The target is an ATP cone domain-containing protein from Eubacteriales, and the sequence used here may be just one domain of it. The binding site is a mostly helical surface that mixes charged, polar and aromatic side chains. The binder is a nanobody of 125 residues, numbered sequentially along its chain rather than by an antibody scheme.

Target sequence: MKVTKRDGRIQDFDKNKIKVSIMRASDDAKIPLNTSDIENITDSILKEMPEKDVVEVIEIHKVAIKVLKDFGFNKIALLFDEASSLT

Starting nanobody: QVQLQESGGGLVQAGGSLRLSCAASGRTDSIHAMGWFRQAPGKEREFVATIIWSASLTYYTDSVKGRFTISRDNAKNTVYLQMNSLKPDDTAVYYCAALTEGGLLLSIPENYLYWGQGTQVTVSS

All structures and binding effects described here are computed, and only experiments could confirm them.

The site takes in a helical stretch from target Ser36 to Glu48, a second helix ending at Phe71, the Gly72 and Phe73 loop, and Asn74. In the starting model, the binder's CDR2 lies across both helices, CDR3 meets the region from Phe71 to Asn74, and His32 of CDR1 hydrogen-bonds to the backbone of target Asp70. In the binder's framework, the Tyr60 backbone hydrogen-bonds to target Asn40, and Asp62 rests against target Ser36. Each candidate is made from the running best, initially this starting design, and compared with it.

## Candidate 1: L105N

As a result of L105N, predicted affinity toward the target is lost. Binder Leu105, in CDR3, lies against target Gly72 and Phe73, whereas Asn105 gives up that packing and only grazes target Asp37. A glycine and a phenylalanine offer a largely nonpolar surface, which probably suits leucine better than a shorter, polar amide. The starting design remains the running best.

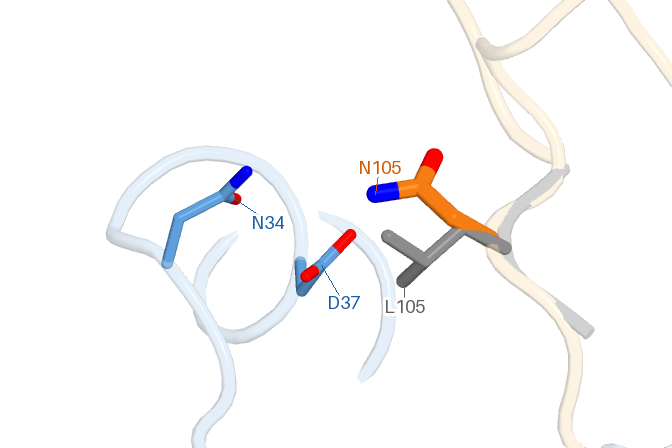
L105N near target Asn34 and Asp37, with the old binder laid onto the new pose; in close-ups the old side chain is gray, the new one orange and target residues blue. Here and below, any dashes link polar atoms that lie close in one sampled model; the text goes by what most predictions agree on, which may be fewer bonds.

## Candidate 2: G103Y

When G103Y is introduced into the running best, predicted binding is greatly weakened. Binder Gly103, in CDR3, makes a backbone hydrogen bond to target Asn74. The tyrosine variant has no reliable modelled pose, so its contacts cannot be read. Glycine permits a close approach and unusual backbone angles, and a large ring may interfere with either. Gly103 stays.

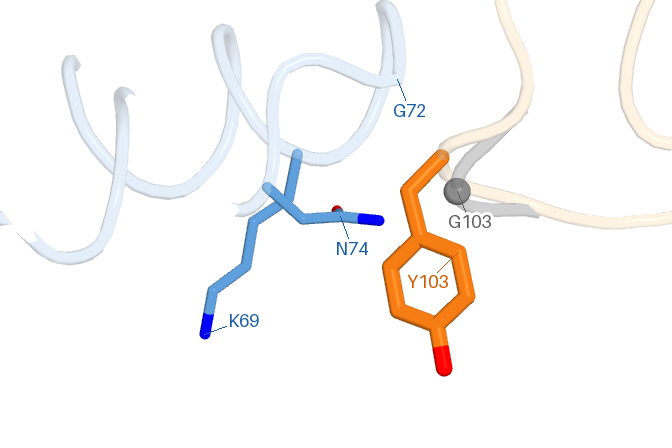
G103Y laid onto the earlier design's pose, with target Lys69, Gly72 and Asn74.

## Candidate 3: L104G + L106M

Carrying L104G + L106M, the binder is predicted to interact with the target more weakly than the running best does. In CDR3, Leu104 only brushes target Phe71 and Gly72, while Leu106 sits against Phe71. The variant cannot be placed with confidence. Glycine may loosen the loop, and flexible methionine may fit the ring less well than leucine, but the effects cannot be separated. Neither mutation is kept.

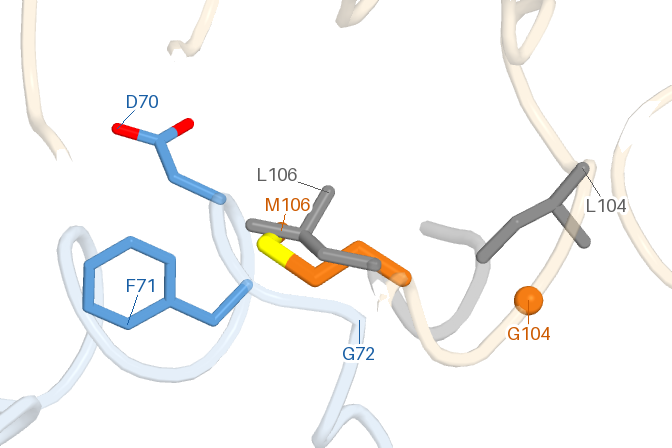
L104G + L106M, with target Asp70, Phe71 and Gly72.

## Candidate 4: I52S

As a result of I52S, predicted affinity falls sharply. Binder Ile52, in CDR2, presses against target Asp70 and Phe71, and with serine there the model finds no convincing arrangement of the complex. Exchanging a branched hydrocarbon for a small hydroxyl side chain probably removes nonpolar cover from Phe71. Ile52 is retained.

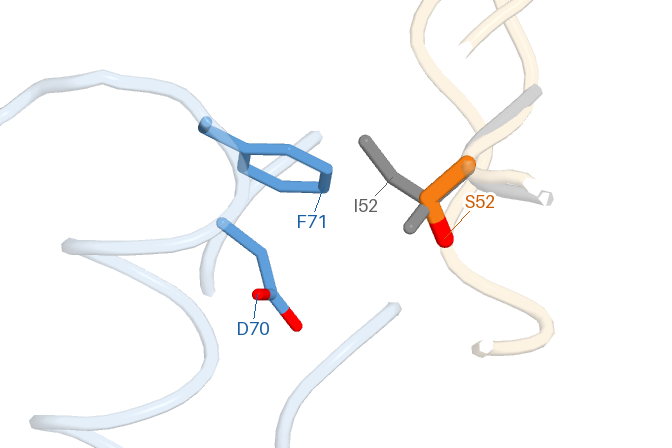
I52S laid onto the earlier design's pose, with target Asp70 and Phe71.

## Candidate 5: L57Y + G103Y

When L57Y + G103Y is introduced, modelled binding becomes much weaker. Binder Leu57, in CDR2, nestles between the helices against target Ser44, Glu48 and Phe71, and Gly103 supplies the backbone bond to target Asn74. No dependable pose emerges for the double variant. Since G103Y already causes a large predicted loss alone, this candidate says little about tyrosine at position 57. Both mutations are dropped.

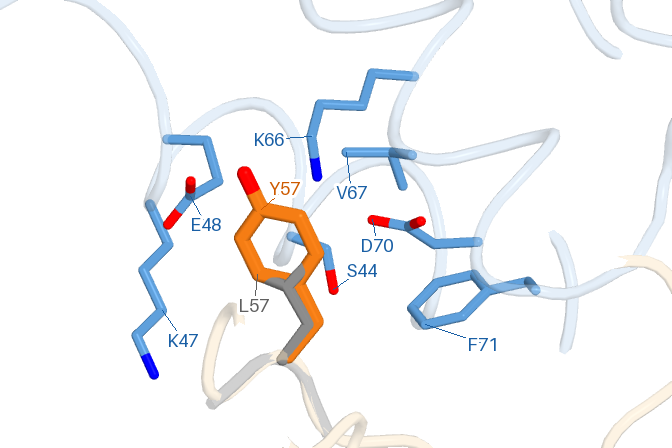
L57Y laid onto the earlier design's pose, with target Ser44, Lys47, Glu48, Lys66, Val67, Asp70 and Phe71.

## Candidate 6: G103I + L106Y

Carrying G103I + L106Y, the binder forms a far weaker predicted interaction than the running best. Both mutations enlarge CDR3 residues that meet the target, Gly103 at Asn74 and Leu106 at Phe71, and the resulting pose is too uncertain to interpret. The outcome fits the idea that position 103 has little room for a side chain, although Tyr106 could be responsible as well. The starting design still stands.

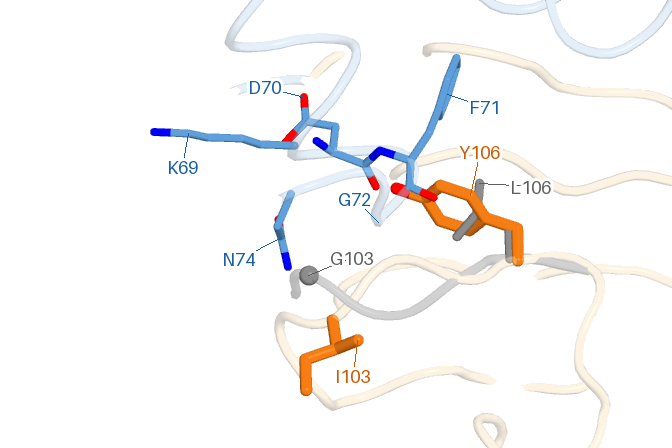
G103I + L106Y laid onto the earlier design's pose, with target Lys69, Asp70, Phe71, Gly72 and Asn74.

## Candidate 7: T58V

As a result of T58V, predicted affinity is gained. Binder position 58 is in CDR2, and threonine and valine alike make only glancing contact with target Asn40, Ser44 and Phe71. The contacts therefore do not explain the gain. Valine keeps the branched shape of threonine with a methyl in place of the hydroxyl, so the effect may be an indirect one on the neighbouring binder residues. This candidate becomes the running best.

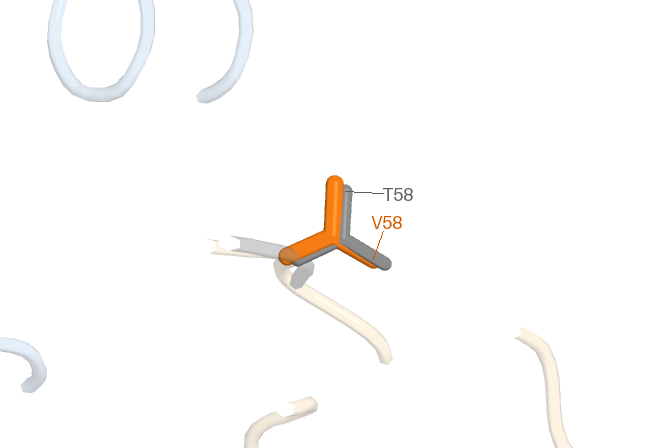
T58V, with no target residue close enough to be drawn.

## Candidate 8: A55R

When A55R is introduced into the running best, predicted binding is improved. Binder Ala55, in CDR2, scarcely reaches target Glu48. Arg55 lies along Glu48 and Lys66 and forms salt bridges with Glu48 and Asp70, linking acids on both target helices.

Arginine suits such a site because it is long and spreads its positive charge over a broad guanidinium group. It also comes close to the like charge of target Lys66, but the salt bridges apparently outweigh that repulsion. The running best now carries T58V + A55R.

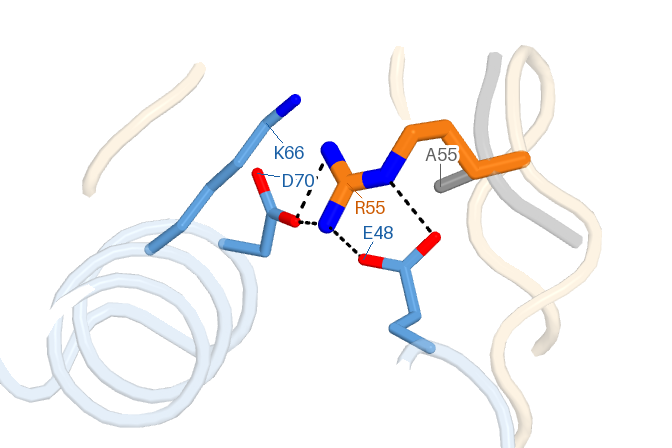
A55R, with target Glu48, Lys66 and Asp70.

## Candidate 9: L57I

Carrying L57I, the binder is expected to hold the target much more weakly than the running best does. Leu57 fits against target Ser44, Glu48 and Phe71, while the isoleucine variant yields no trustworthy pose. These side chains are isomers of similar hydrophobicity, so shape is the likely issue. Isoleucine branches nearer the backbone, which may alter its fit between the helices or the conformation of CDR2. Leu57 stays.

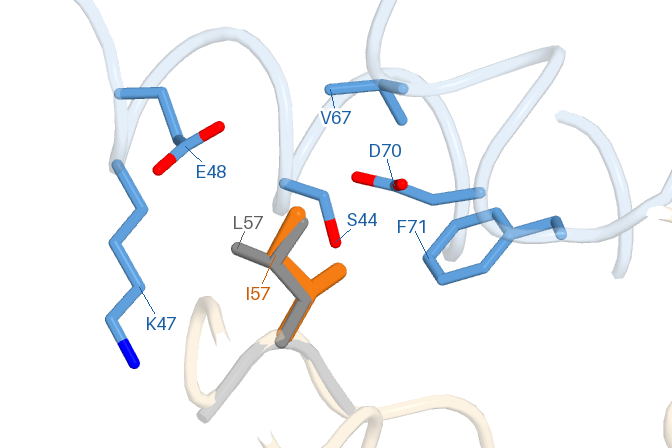
L57I laid onto the earlier design's pose, with target Ser44, Lys47, Glu48, Val67, Asp70 and Phe71.

## Candidate 10: Y59I

As a result of Y59I, much of the predicted affinity is lost. Binder Tyr59, in CDR2, hydrogen-bonds to target Asp37 and lies against Asn40, Phe71 and Phe73. The isoleucine variant cannot be positioned reliably. Tyrosine offers a ring to the aromatic patch and a hydroxyl to the acid beside it, and isoleucine has neither, which plausibly accounts for the loss. Tyr59 is retained.

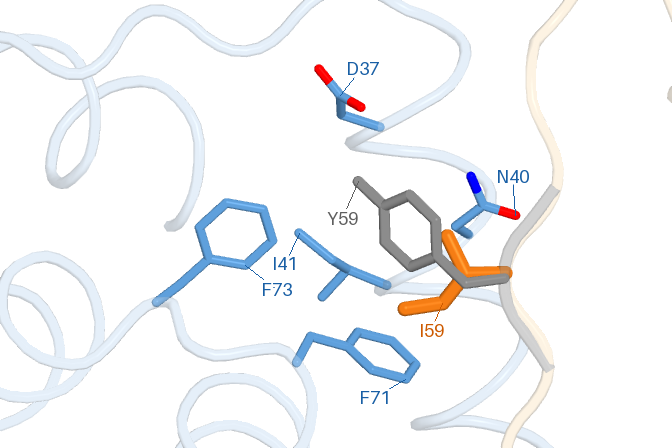
Y59I laid onto the earlier design's pose, with target Asp37, Asn40, Ile41, Phe71 and Phe73.

## Candidate 11: R55D

When R55D is introduced, predicted binding is severely weakened. The arginine that bridges target Glu48 and Asp70 becomes a short acid, and the model no longer settles on a pose. Aspartate would probably be repelled by those carboxylates, and any attraction to target Lys66 does not appear to compensate. Arg55 stays.

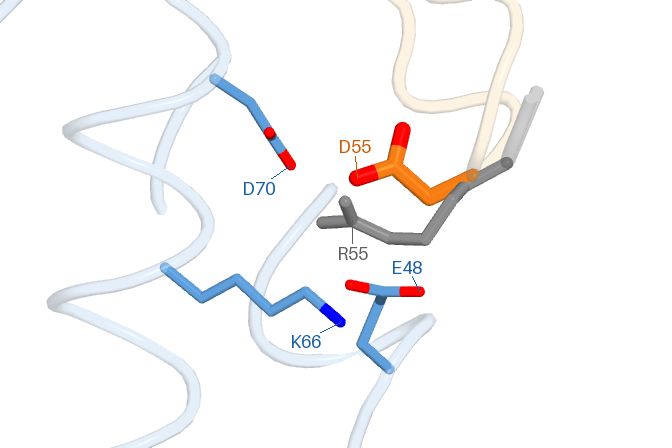
R55D laid onto the earlier design's pose, with target Glu48, Lys66 and Asp70.

## Candidate 12: L57F + G103F

Carrying L57F + G103F, the binder makes a far weaker computed interaction than the running best. Aromatic rings replace Leu57, which meets target Ser44, Glu48 and Phe71, and Gly103, which bonds to target Asn74. The variant's placement is uncertain, and neither mutation can be singled out. Crowding is a reasonable guess, since every candidate so far with a bulky residue at 103 suffers a large predicted loss. Neither mutation is carried forward.

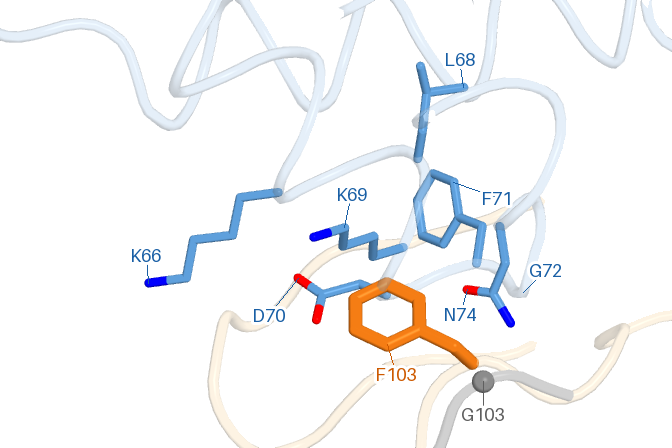
G103F laid onto the earlier design's pose, with target Lys66, Leu68, Lys69, Asp70, Phe71, Gly72 and Asn74.

## Candidate 13: R55K + V58D

As a result of R55K + V58D, predicted affinity drops steeply. Binder Lys55 keeps the salt bridge to target Asp70 and remains near the like charge of Lys66, but it loses arginine's packing and salt bridge with Glu48. Binder Asp58 grazes the same residues as valine, along with target Lys47.

Lysine's compact charged tip may be less able to span the acids. Aspartate also adds negative charge near an acid-rich surface, however, so the loss cannot be assigned to either mutation. The running best is unchanged.

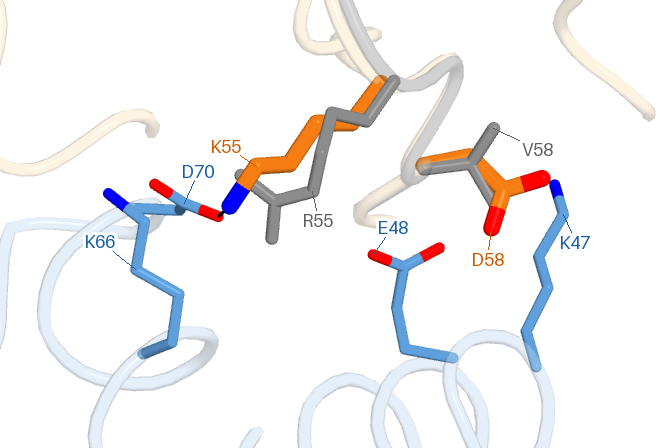
R55K + V58D, with target Lys47, Glu48, Lys66 and Asp70.

## Candidate 14: L105H

When L105H is introduced into the running best, modelled binding is greatly weakened. Binder His105 still touches target Phe73 but loses the leucine's contact with Gly72. Together with L105N, this suggests that the target loop prefers an aliphatic partner to a polar one, even a polar ring. Leu105 remains.

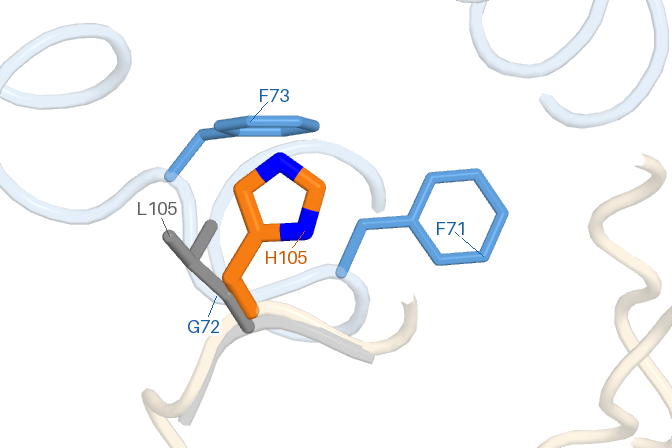
L105H, with target Phe71, Gly72 and Phe73.

## Candidate 15: V58Q + L99A

Carrying V58Q + L99A, the binder forms a predicted interaction that is stronger than that of the running best. Gln58 brushes target Asn40, Ser44 and Phe71, as valine does, and also Lys47. Binder position 99, in CDR3, has no lasting target contact as either leucine or alanine.

The clearer changes occur elsewhere. Binder Leu57 gains packing against target Lys47 and gives up Phe71, while framework Lys65 comes to rest on target Asn40. The binder may be seating itself a little differently, though neither mutation is tested alone and the credit cannot be divided. Both enter the running best.

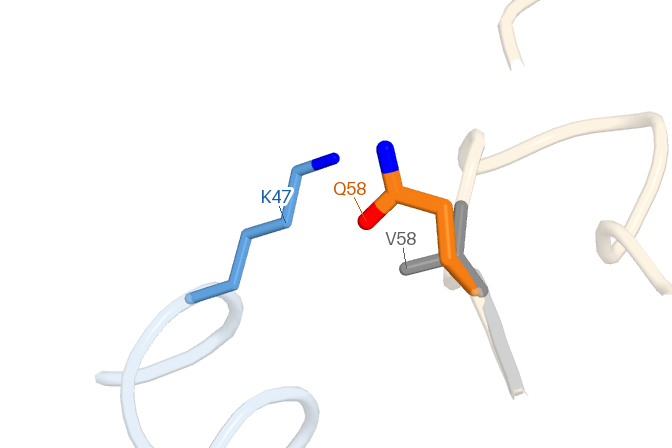
V58Q, with target Lys47.

## Candidate 16: R55A

As a result of R55A, predicted affinity is sharply reduced. Binder Ala55 only skims target Lys47 and Glu48, so the salt bridges to Glu48 and Asp70 and the packing on Lys66 disappear. Binder Lys65 also loses its contact with target Asn40. This reversal supports the reading of candidate 8 in a new background: arginine's reach and charge seem to anchor this edge of the interface. Arg55 is kept.

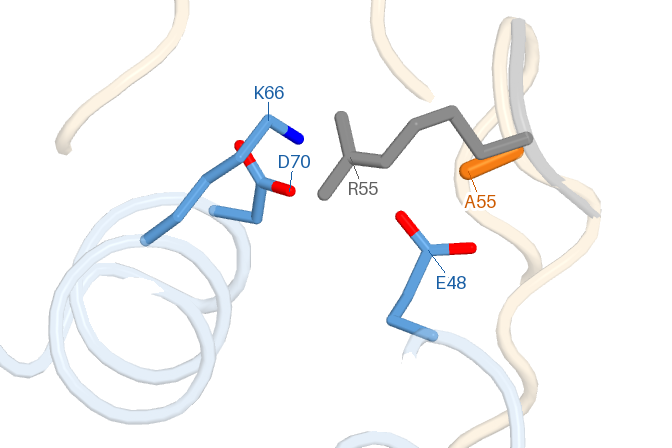
R55A, with target Glu48, Lys66 and Asp70.

## The final design and the target's preferences

The overall best is candidate 15, which differs from the start by A55R + T58Q + L99A. It is predicted to bind far better than the starting design, and its modelled interface is moderately confident.

Final sequence: QVQLQESGGGLVQAGGSLRLSCAASGRTDSIHAMGWFRQAPGKEREFVATIIWSRSLQYYTDSVKGRFTISRDNAKNTVYLQMNSLKPDDTAVYYCAAATEGGLLLSIPENYLYWGQGTQVTVSS

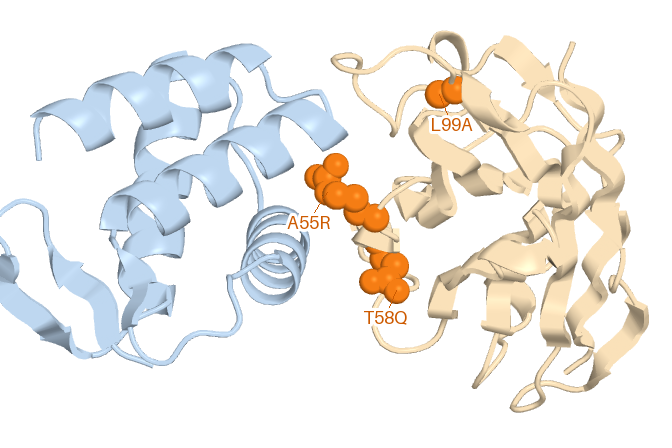
The whole final complex, with the target pale blue, the binder pale orange and the side chains that differ from the start as orange spheres.

The predictions favor close packing around target Gly72, Phe71 and Phe73. On the binder, this means branched nonpolar side chains at Ile52 and Leu105, and the ring of Tyr59, whose hydroxyl can also serve target Asp37. Leu106 covers Phe71 too, although it is changed only alongside other mutations. Between the target helices, the predictions favor leucine at binder position 57 and arginine at 55, spanning target Glu48 and Asp70. They also favor glycine at 103, where the binder backbone meets target Asn74.

Other contacts in the final model are never tested by mutation. Binder His32, Ser56 and Tyr60 hydrogen-bond to target Asp70, Lys47 and Asn40 respectively, binder Asp62 lies against target Ser36, and binder Lys65 rests on target Glu39 and Asn40 while forming a salt bridge with Asp43. Binder positions 58 and 99 make little or no contact and appear to leave room for change.

The predictions argue against bulk at binder position 103, polar replacements at 52 or 105, loss of the tyrosine at 59, an acid or a short side chain at 55, and even so modest a change of shape as isoleucine at 57.